Engineer: A histidine leads into a loop rich in glycine and cysteine at this site on the iron-sulfur cluster assembly protein from Desmospora.

The target sequence: MEVIIEPNTHQRLMECRPTTDAALRLAALHEGCGCGATLLYEMNWDLPQPDDLRQEVGSITVVVDRESALYFDSTLQVEHLPDANGFSLKSANQIYLSNTAL

The starting antibody Fv: VH: EVKLVESGGGLVKPGGSLKLSCAASGFTISSYAMSWVRQTADKRLEWVASIYRSGNIYYSGSVKGRFTISRDIARNILYLQMSSLRSEDTAMYYCARISYSGRYLKHWGQGTLVTVSS VL: DVVVTQTPLSLPVSLGDQASISCRSSEVVPDIKGLYFLEWYLQKPGQSPKLLIYKASFRAPGVPDRFSGSGSGTDFTLKISRVEAEDLGVYYCFDDREGNNKFGGGTKLEIK

The two are predicted to dock like this:
């Protein structure tokens, strides 16, 4: 899995990062609401765990737990959305998050 | 290092109540789904209850209406309040942390024994 | 309602043997990637259960590659290619779909 972060997005992520130890976690969650189990996607700051898949993108550590990795395409893009003051997560085939706050 | 330590087990009469505690360290319990699983003397395992990060709670049919799962986030403790206890509730009760994004039981405590007997 | 049946109940082996354990769930629906909500756990004597396999076929971190999981639909198998002394204990499959959450009855792997 490869995560692409362009320089402008990288700078915005650094500005939002709560601590120098925080990693950008990408997750696909199986928590249902009683209407059936669906995948919920999440992008948030978190502490790395020993069994995470890791990628360093500049000064940002991106982490994905092994289960979540099964549900993402091989190449992902994280983009800053200046007008919405948020971020998107997508691949060539799918939008996982159209806009989320960090 | 993730650690889960159960306590509060003991001998109780049918119809009685007991509150189990699970002290968690090495992680913040509000960041993970947590479960109770029990093992009877014949070594059968039974899922009992789960609480998710959102606060959503699920119970097995055998305990619904009698057991309450809860957590104290400030003290990092998971609880299981048991009421209307029956002899079939006799088991070793394990606290477990569910995987971050999945549903499987990744880390288990050592258990606390509950015996329901007259 | 889900019934999870595990066979055999006892599996005597010699060290170095291949071992095979079966799990049948009456209602297993795959997720959107075609993956099954089925795990395998090992409980060694005097210990808590430990995860071996998740999503029917993926080894947990640190699990030796002599363990392999397979299956689809209602029938799943755990194989151990060369049994070692540390593999002895009780194996459980678990159907972890929401609303199911049922363990198999267990298989005791023991020396002949």

Analyst: Both the complexes and their binding outcomes are computed, not measured. Numbering is sequential along each chain, without an antibody scheme. Binder residues are marked heavy or light, and each variant is compared with the parent, the best design so far.

Engineer: What does threonine in place of heavy Tyr104 do?

Analyst: Predicted affinity rises, and this variant becomes the parent. Both residues hydrogen-bond to target Glu67 and rest against it, so the contacts don't explain the gain.

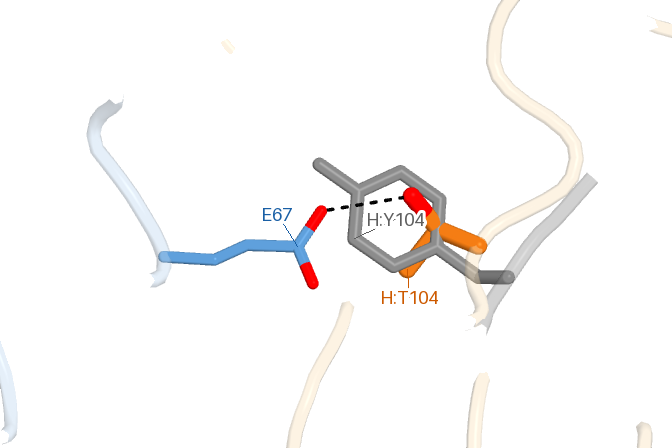
Threonine in place of heavy Tyr104 beside target Glu67, with the old side chain gray, the new orange and the target blue. Dashes in these pictures mark polar contacts in a single prediction; the text follows the consensus of the predictions, so the two can differ.

Engineer: And proline in place of heavy Gly102, with aspartate in place of both heavy Thr104 and light Asn100?

Analyst: Computed binding goes down sharply, and no reliable pose emerges. Of these positions, only the threonine holds a steady contact in the parent, with target Glu67. Aspartate might repel that acid, but the swaps aren't separated.

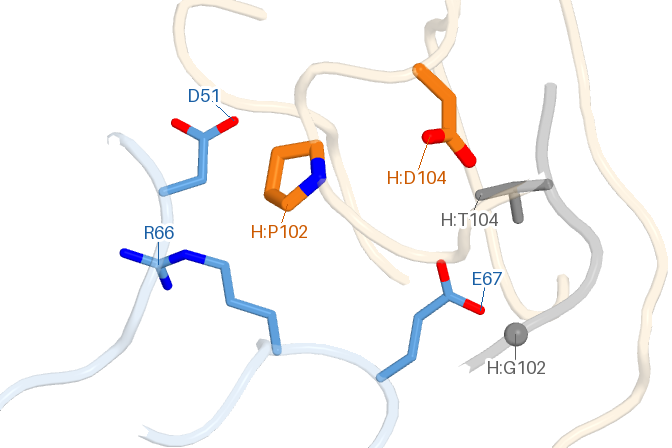
Aspartate and proline in place of heavy Thr104 and Gly102, overlaid on the parent's pose near target Asp51, Arg66 and Glu67.

Engineer: Lysine in place of heavy Ser31, leucine in place of heavy Ile98 and tyrosine in place of light Phe58?

Analyst: The modelled interface improves, and all three carry forward. Lysine adds a salt bridge to target Asp46, plausibly helping, though no swap is isolated. Leucine makes no steady contact, and tyrosine lies against target Leu70 as phenylalanine does.

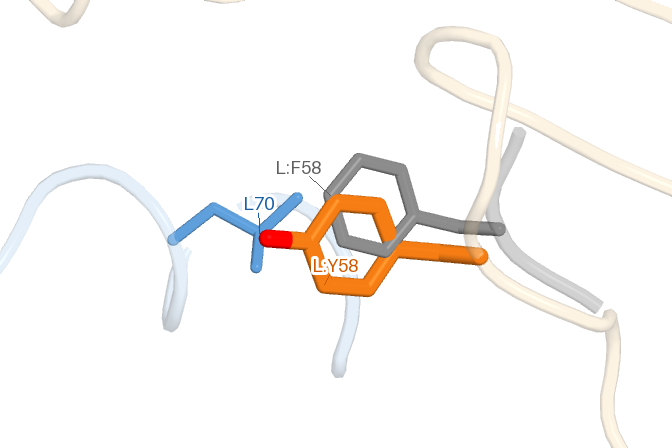
Tyrosine in place of light Phe58 beside target Leu70.

Engineer: In the light chain, what about glutamate in place of Asp31, asparagine in place of Phe37 and tryptophan in place of Glu98?

Analyst: Predicted affinity falls. Glutamate loses aspartate's hydrogen bond to target Tyr71, and asparagine only grazes target His30, which phenylalanine presses against. Tryptophan spreads along the target's glycine-rich loop, apparently without compensating.

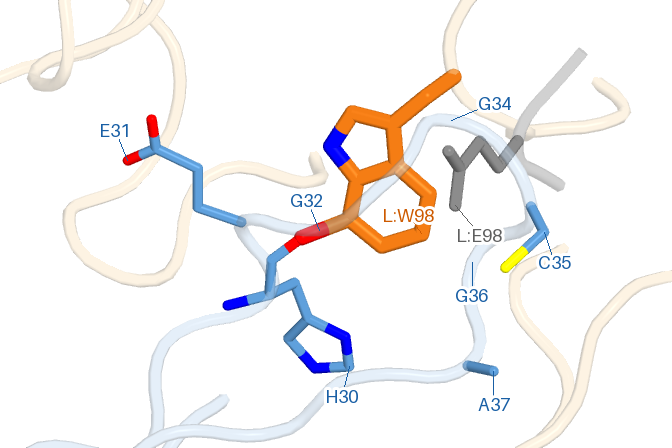
Tryptophan in place of light Glu98 near target His30, Glu31, Gly34 and Gly36, with the parent overlaid on the new pose.

Engineer: Lysine in place of heavy Arg53?

Analyst: Computed binding is about level, so the parent stays. Either residue forms a salt bridge with target Glu42, suggesting that positive charge matters more here than exact shape.

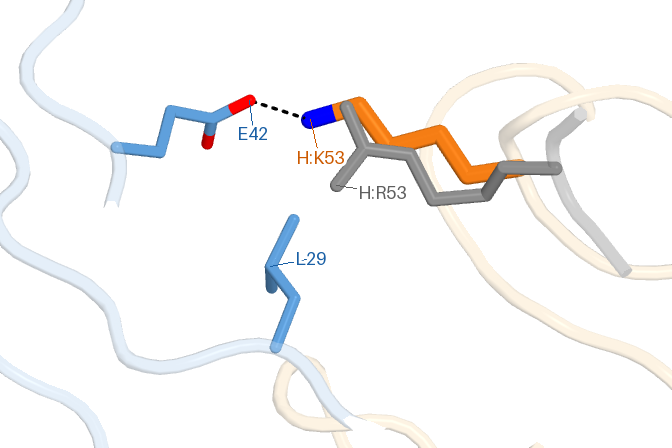
Lysine in place of heavy Arg53 near target Leu29 and Glu42.

Engineer: How about phenylalanine in place of heavy Ile29, glycine in place of heavy Ala33 and proline in place of light Asn101?

Analyst: Predicted affinity increases, giving a new parent. None of the new residues steadily touches the target. However, heavy Gly26 and Tyr32 now reach target Gln49, and heavy Lys31 bonds to the backbone of target Trp45. The first heavy-chain binding loop may be settling differently.

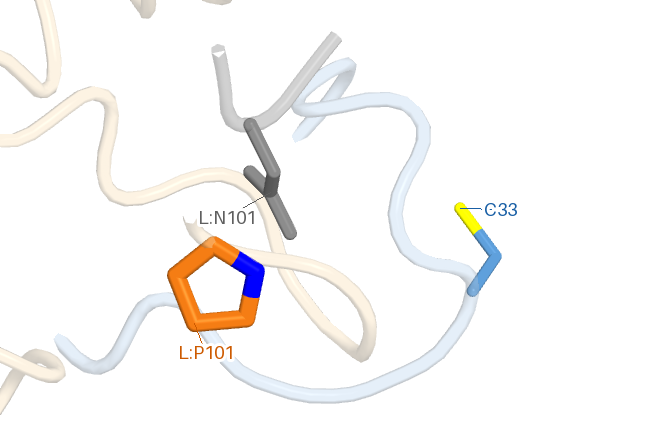
Proline in place of light Asn101 near target Cys33.

Engineer: Lysine in place of heavy Gly26, valine in place of heavy Ser99 and histidine in place of light Phe37?

Analyst: Predicted affinity falls steeply. Valine cannot supply serine's side-chain hydrogen bond to target Glu67, and the other swaps might disturb contacts with target Gln49 and His30. The variant has no dependable pose, so this is conjecture.

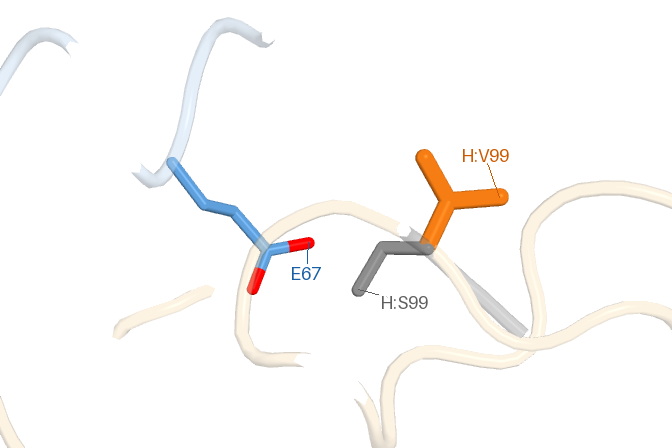
Valine in place of heavy Ser99, overlaid on the parent's pose beside target Glu67.

Engineer: In the heavy chain, asparagine in place of both Lys31 and Arg97, with glutamine in place of Ser101?

Analyst: Predicted affinity hardly moves, and the parent stands. Heavy Asn31 adds hydrogen bonds to target Asn44 and Asp46, while arginine's bond to target Gln49 disappears. Glutamine reaches more widely than serine and keeps the backbone bond with target His30. Gains and losses may cancel.

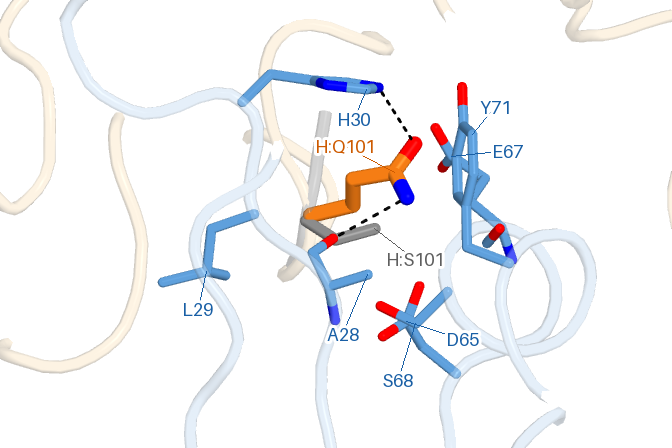
Glutamine in place of heavy Ser101 among target Ala28, Leu29, His30, Glu67 and Tyr71.

Engineer: Threonine in place of heavy Arg97, tryptophan in place of light Pro61 and asparagine in place of light Glu98?

Analyst: The modelled interface deteriorates badly. Threonine loses the bond to target Gln49, while tryptophan keeps proline's partners. The shorter asparagine gives up glutamate's hydrogen bonds to the backbone of target Gly32 and Gly34, possibly loosening the hold on that loop.

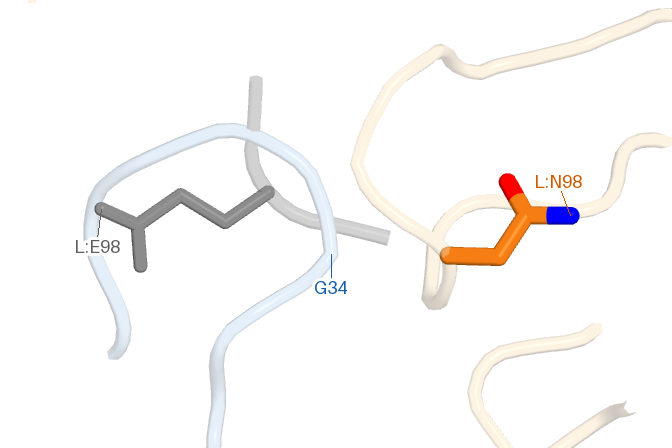
Asparagine in place of light Glu98 near target Gly34, with the parent overlaid on the new pose.

Engineer: What of glutamate in place of Tyr32, methionine in place of Tyr52 and tryptophan in place of Tyr100, all heavy?

Analyst: Computed binding goes far down. Glutamate loses tyrosine's hydrogen bond to target Asp46, an acid it may repel. Tryptophan loses the bond to target Glu42, and methionine drops a marginal contact. The blame could be shared.

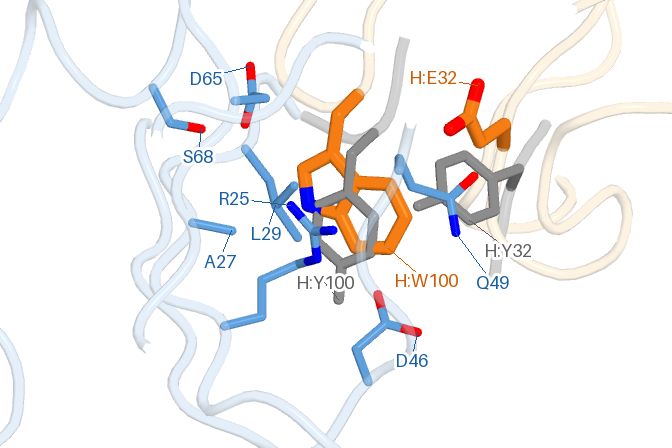
Tryptophan and glutamate in place of heavy Tyr100 and Tyr32, near target Arg25, Leu29, Asp46 and Gln49.

Engineer: Tyrosine in place of both heavy Gly26 and heavy Phe27, plus arginine in place of heavy Ser101?

Analyst: Predicted affinity decreases greatly. Neither tyrosine holds target Gln49. Arginine forms salt bridges with target Glu42 and Asp46, but sits near the like charge of target Arg25 and loses the backbone bond with target His30. Heavy Arg53 also loses its bridge, so the new pairings seem to displace existing ones.

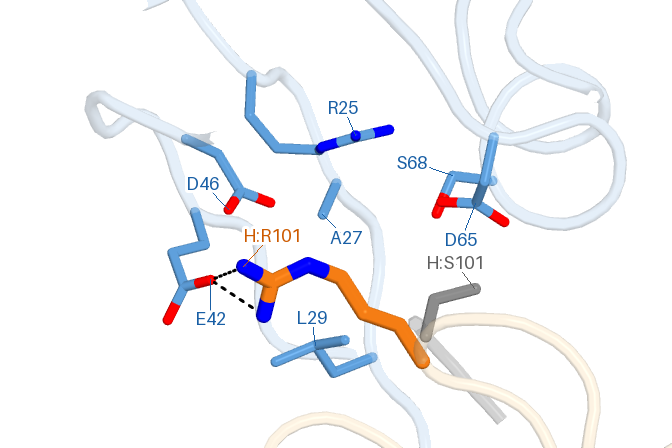
Arginine in place of heavy Ser101 among target Arg25, Leu29, Glu42 and Asp46.

Engineer: And glycine in place of heavy Ser99, serine in place of heavy Thr104 and leucine in place of light Ile32?

Analyst: Computed binding goes down. Both heavy positions lose their hydrogen bonds to target Glu67. Isoleucine nestles against target Gly36, Leu39 and Tyr71, whereas the differently branched leucine only skims the loop. The backbone bond from heavy Ser101 to target His30 also goes, and any of these losses could matter.

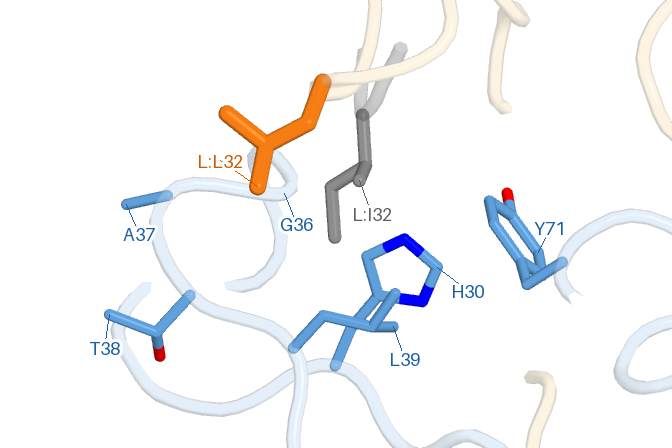
Leucine in place of light Ile32 near target Gly36, Leu39 and Tyr71.

Engineer: In the heavy chain, phenylalanine in place of Tyr58, aspartate in place of Gly102 and asparagine in place of Thr104?

Analyst: The modelled interface deteriorates. Phenylalanine has no steady contact, and asparagine keeps the bond to target Glu67. Aspartate gains a hydrogen bond to target His30, but heavy Ser101 and Arg103 lose theirs to its backbone. Glycine's flexibility may let those neighbours line up.

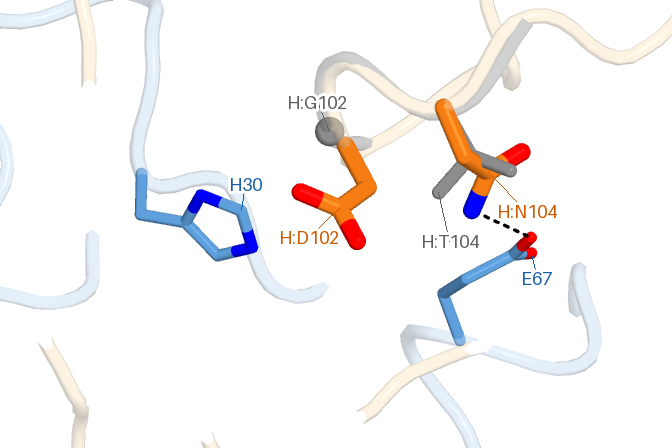
Aspartate and asparagine in place of heavy Gly102 and Thr104, beside target His30 and Glu67.

Engineer: Serine in place of Asn56, proline in place of Ser101 and histidine in place of Thr104, again all heavy?

Analyst: There is a large fall in predicted affinity. Serine makes no steady contact, and histidine still bonds to target Glu67. Proline loses the backbone pairing with target His30, perhaps because it lacks an amide hydrogen and constrains the loop.

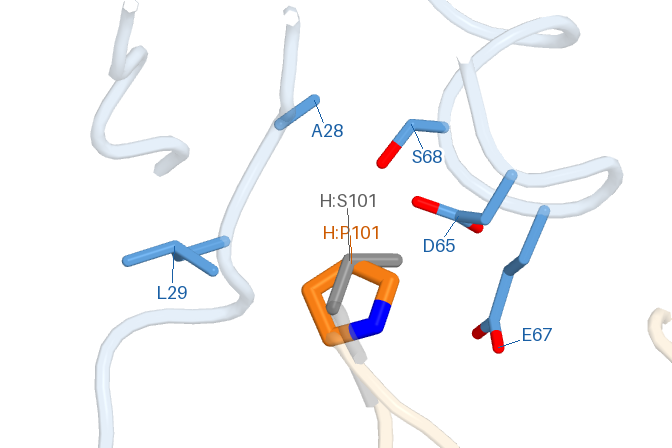
Proline in place of heavy Ser101 among target Ala28, Leu29, Asp65 and Glu67.

Engineer: Alanine in place of heavy Ser101?

Analyst: Computed binding is essentially unchanged, and the parent keeps serine. The hydrogen bonds to target Asp65 and Ser68 vanish, while contact with target Leu29 and the backbone bond with target His30 survive. The hydroxyl therefore looks dispensable. The backbone bond may matter more, since the glutamine variant also keeps it and the arginine and proline variants don't.

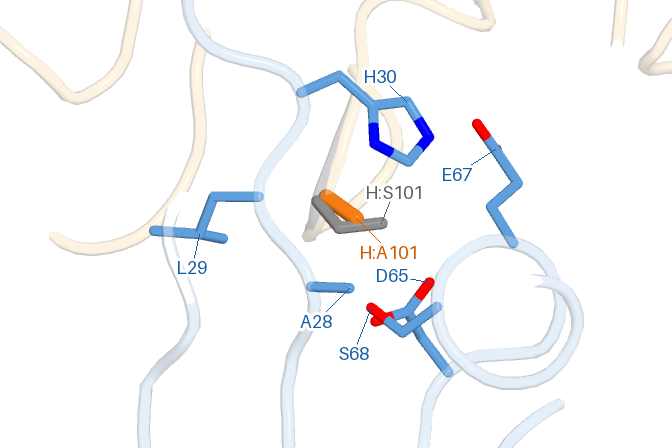
Alanine in place of heavy Ser101 near target Leu29, His30, Asp65 and Ser68.

Engineer: Tryptophan in place of heavy Tyr100, by itself?

Analyst: Predicted affinity decreases sharply. Tryptophan still lies against target Arg25, Ala27 and Asp65, but loses contact with target Leu29 and the hydrogen bond to target Glu42. This spot seems to suit tyrosine's smaller ring and hydroxyl, and the swap could explain much of the earlier result that includes it.

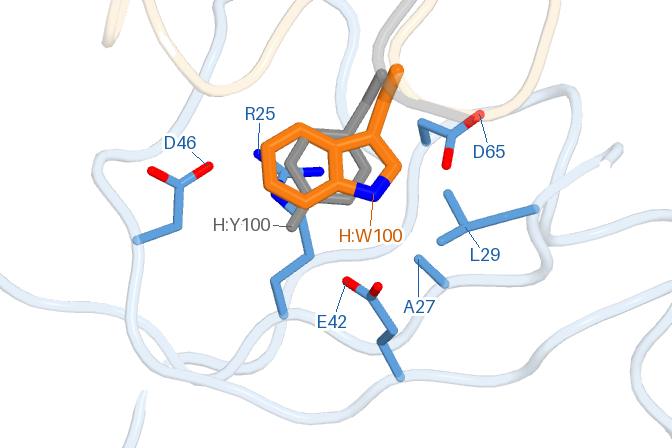
Tryptophan in place of heavy Tyr100 among target Arg25, Ala27, Leu29, Glu42 and Asp65.

Engineer: Which design is best overall?

Analyst: The one combining heavy Phe29, Lys31, Gly33, Leu98 and Thr104 with light Tyr58 and Pro101. Its predicted affinity is far above the start's, and its interface is modelled with confidence.

Its sequence: VH: EVKLVESGGGLVKPGGSLKLSCAASGFTFSKYGMSWVRQTADKRLEWVASIYRSGNIYYSGSVKGRFTISRDIARNILYLQMSSLRSEDTAMYYCARLSYSGRTLKHWGQGTLVTVSS VL: DVVVTQTPLSLPVSLGDQASISCRSSEVVPDIKGLYFLEWYLQKPGQSPKLLIYKASYRAPGVPDRFSGSGSGTDFTLKISRVEAEDLGVYYCFDDREGNPKFGGGTKLEIK

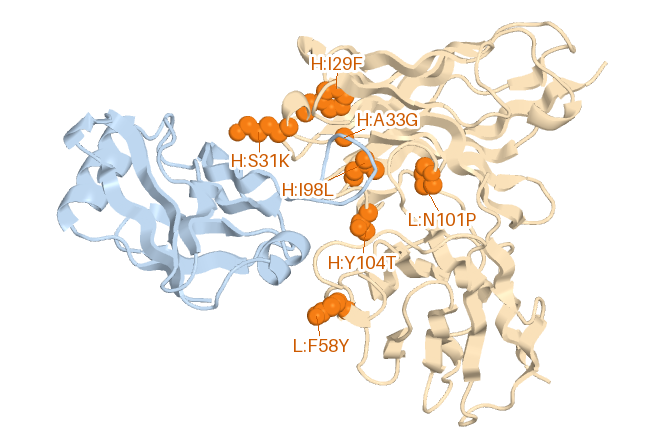
The whole final complex, target pale blue and binder pale orange, with side chains that differ from the start as orange spheres.

Engineer: What does this target want from a binder?

Analyst: The predictions favor tyrosine at heavy 100 and a positive side chain at heavy 53, both meeting target Glu42. Heavy 101 appears to need a residue that preserves backbone pairing with target His30, and alanine suffices.

With less certainty, because the swaps come in groups, they favor small hydroxyl side chains at heavy 99 and 104 for target Glu67, and hydrogen-bond donors at heavy 31 and 32 near target Trp45 and Asp46. In the light chain, they favor Ile32 against target Leu39 and Tyr71, Phe37 against target His30, and Glu98 reaching the glycine-rich loop.

They argue most clearly against tryptophan at heavy 100. More tentatively, avoid proline or arginine at heavy 101, acids at heavy 32 or 104, and replacing the glycines at heavy 26 and 102.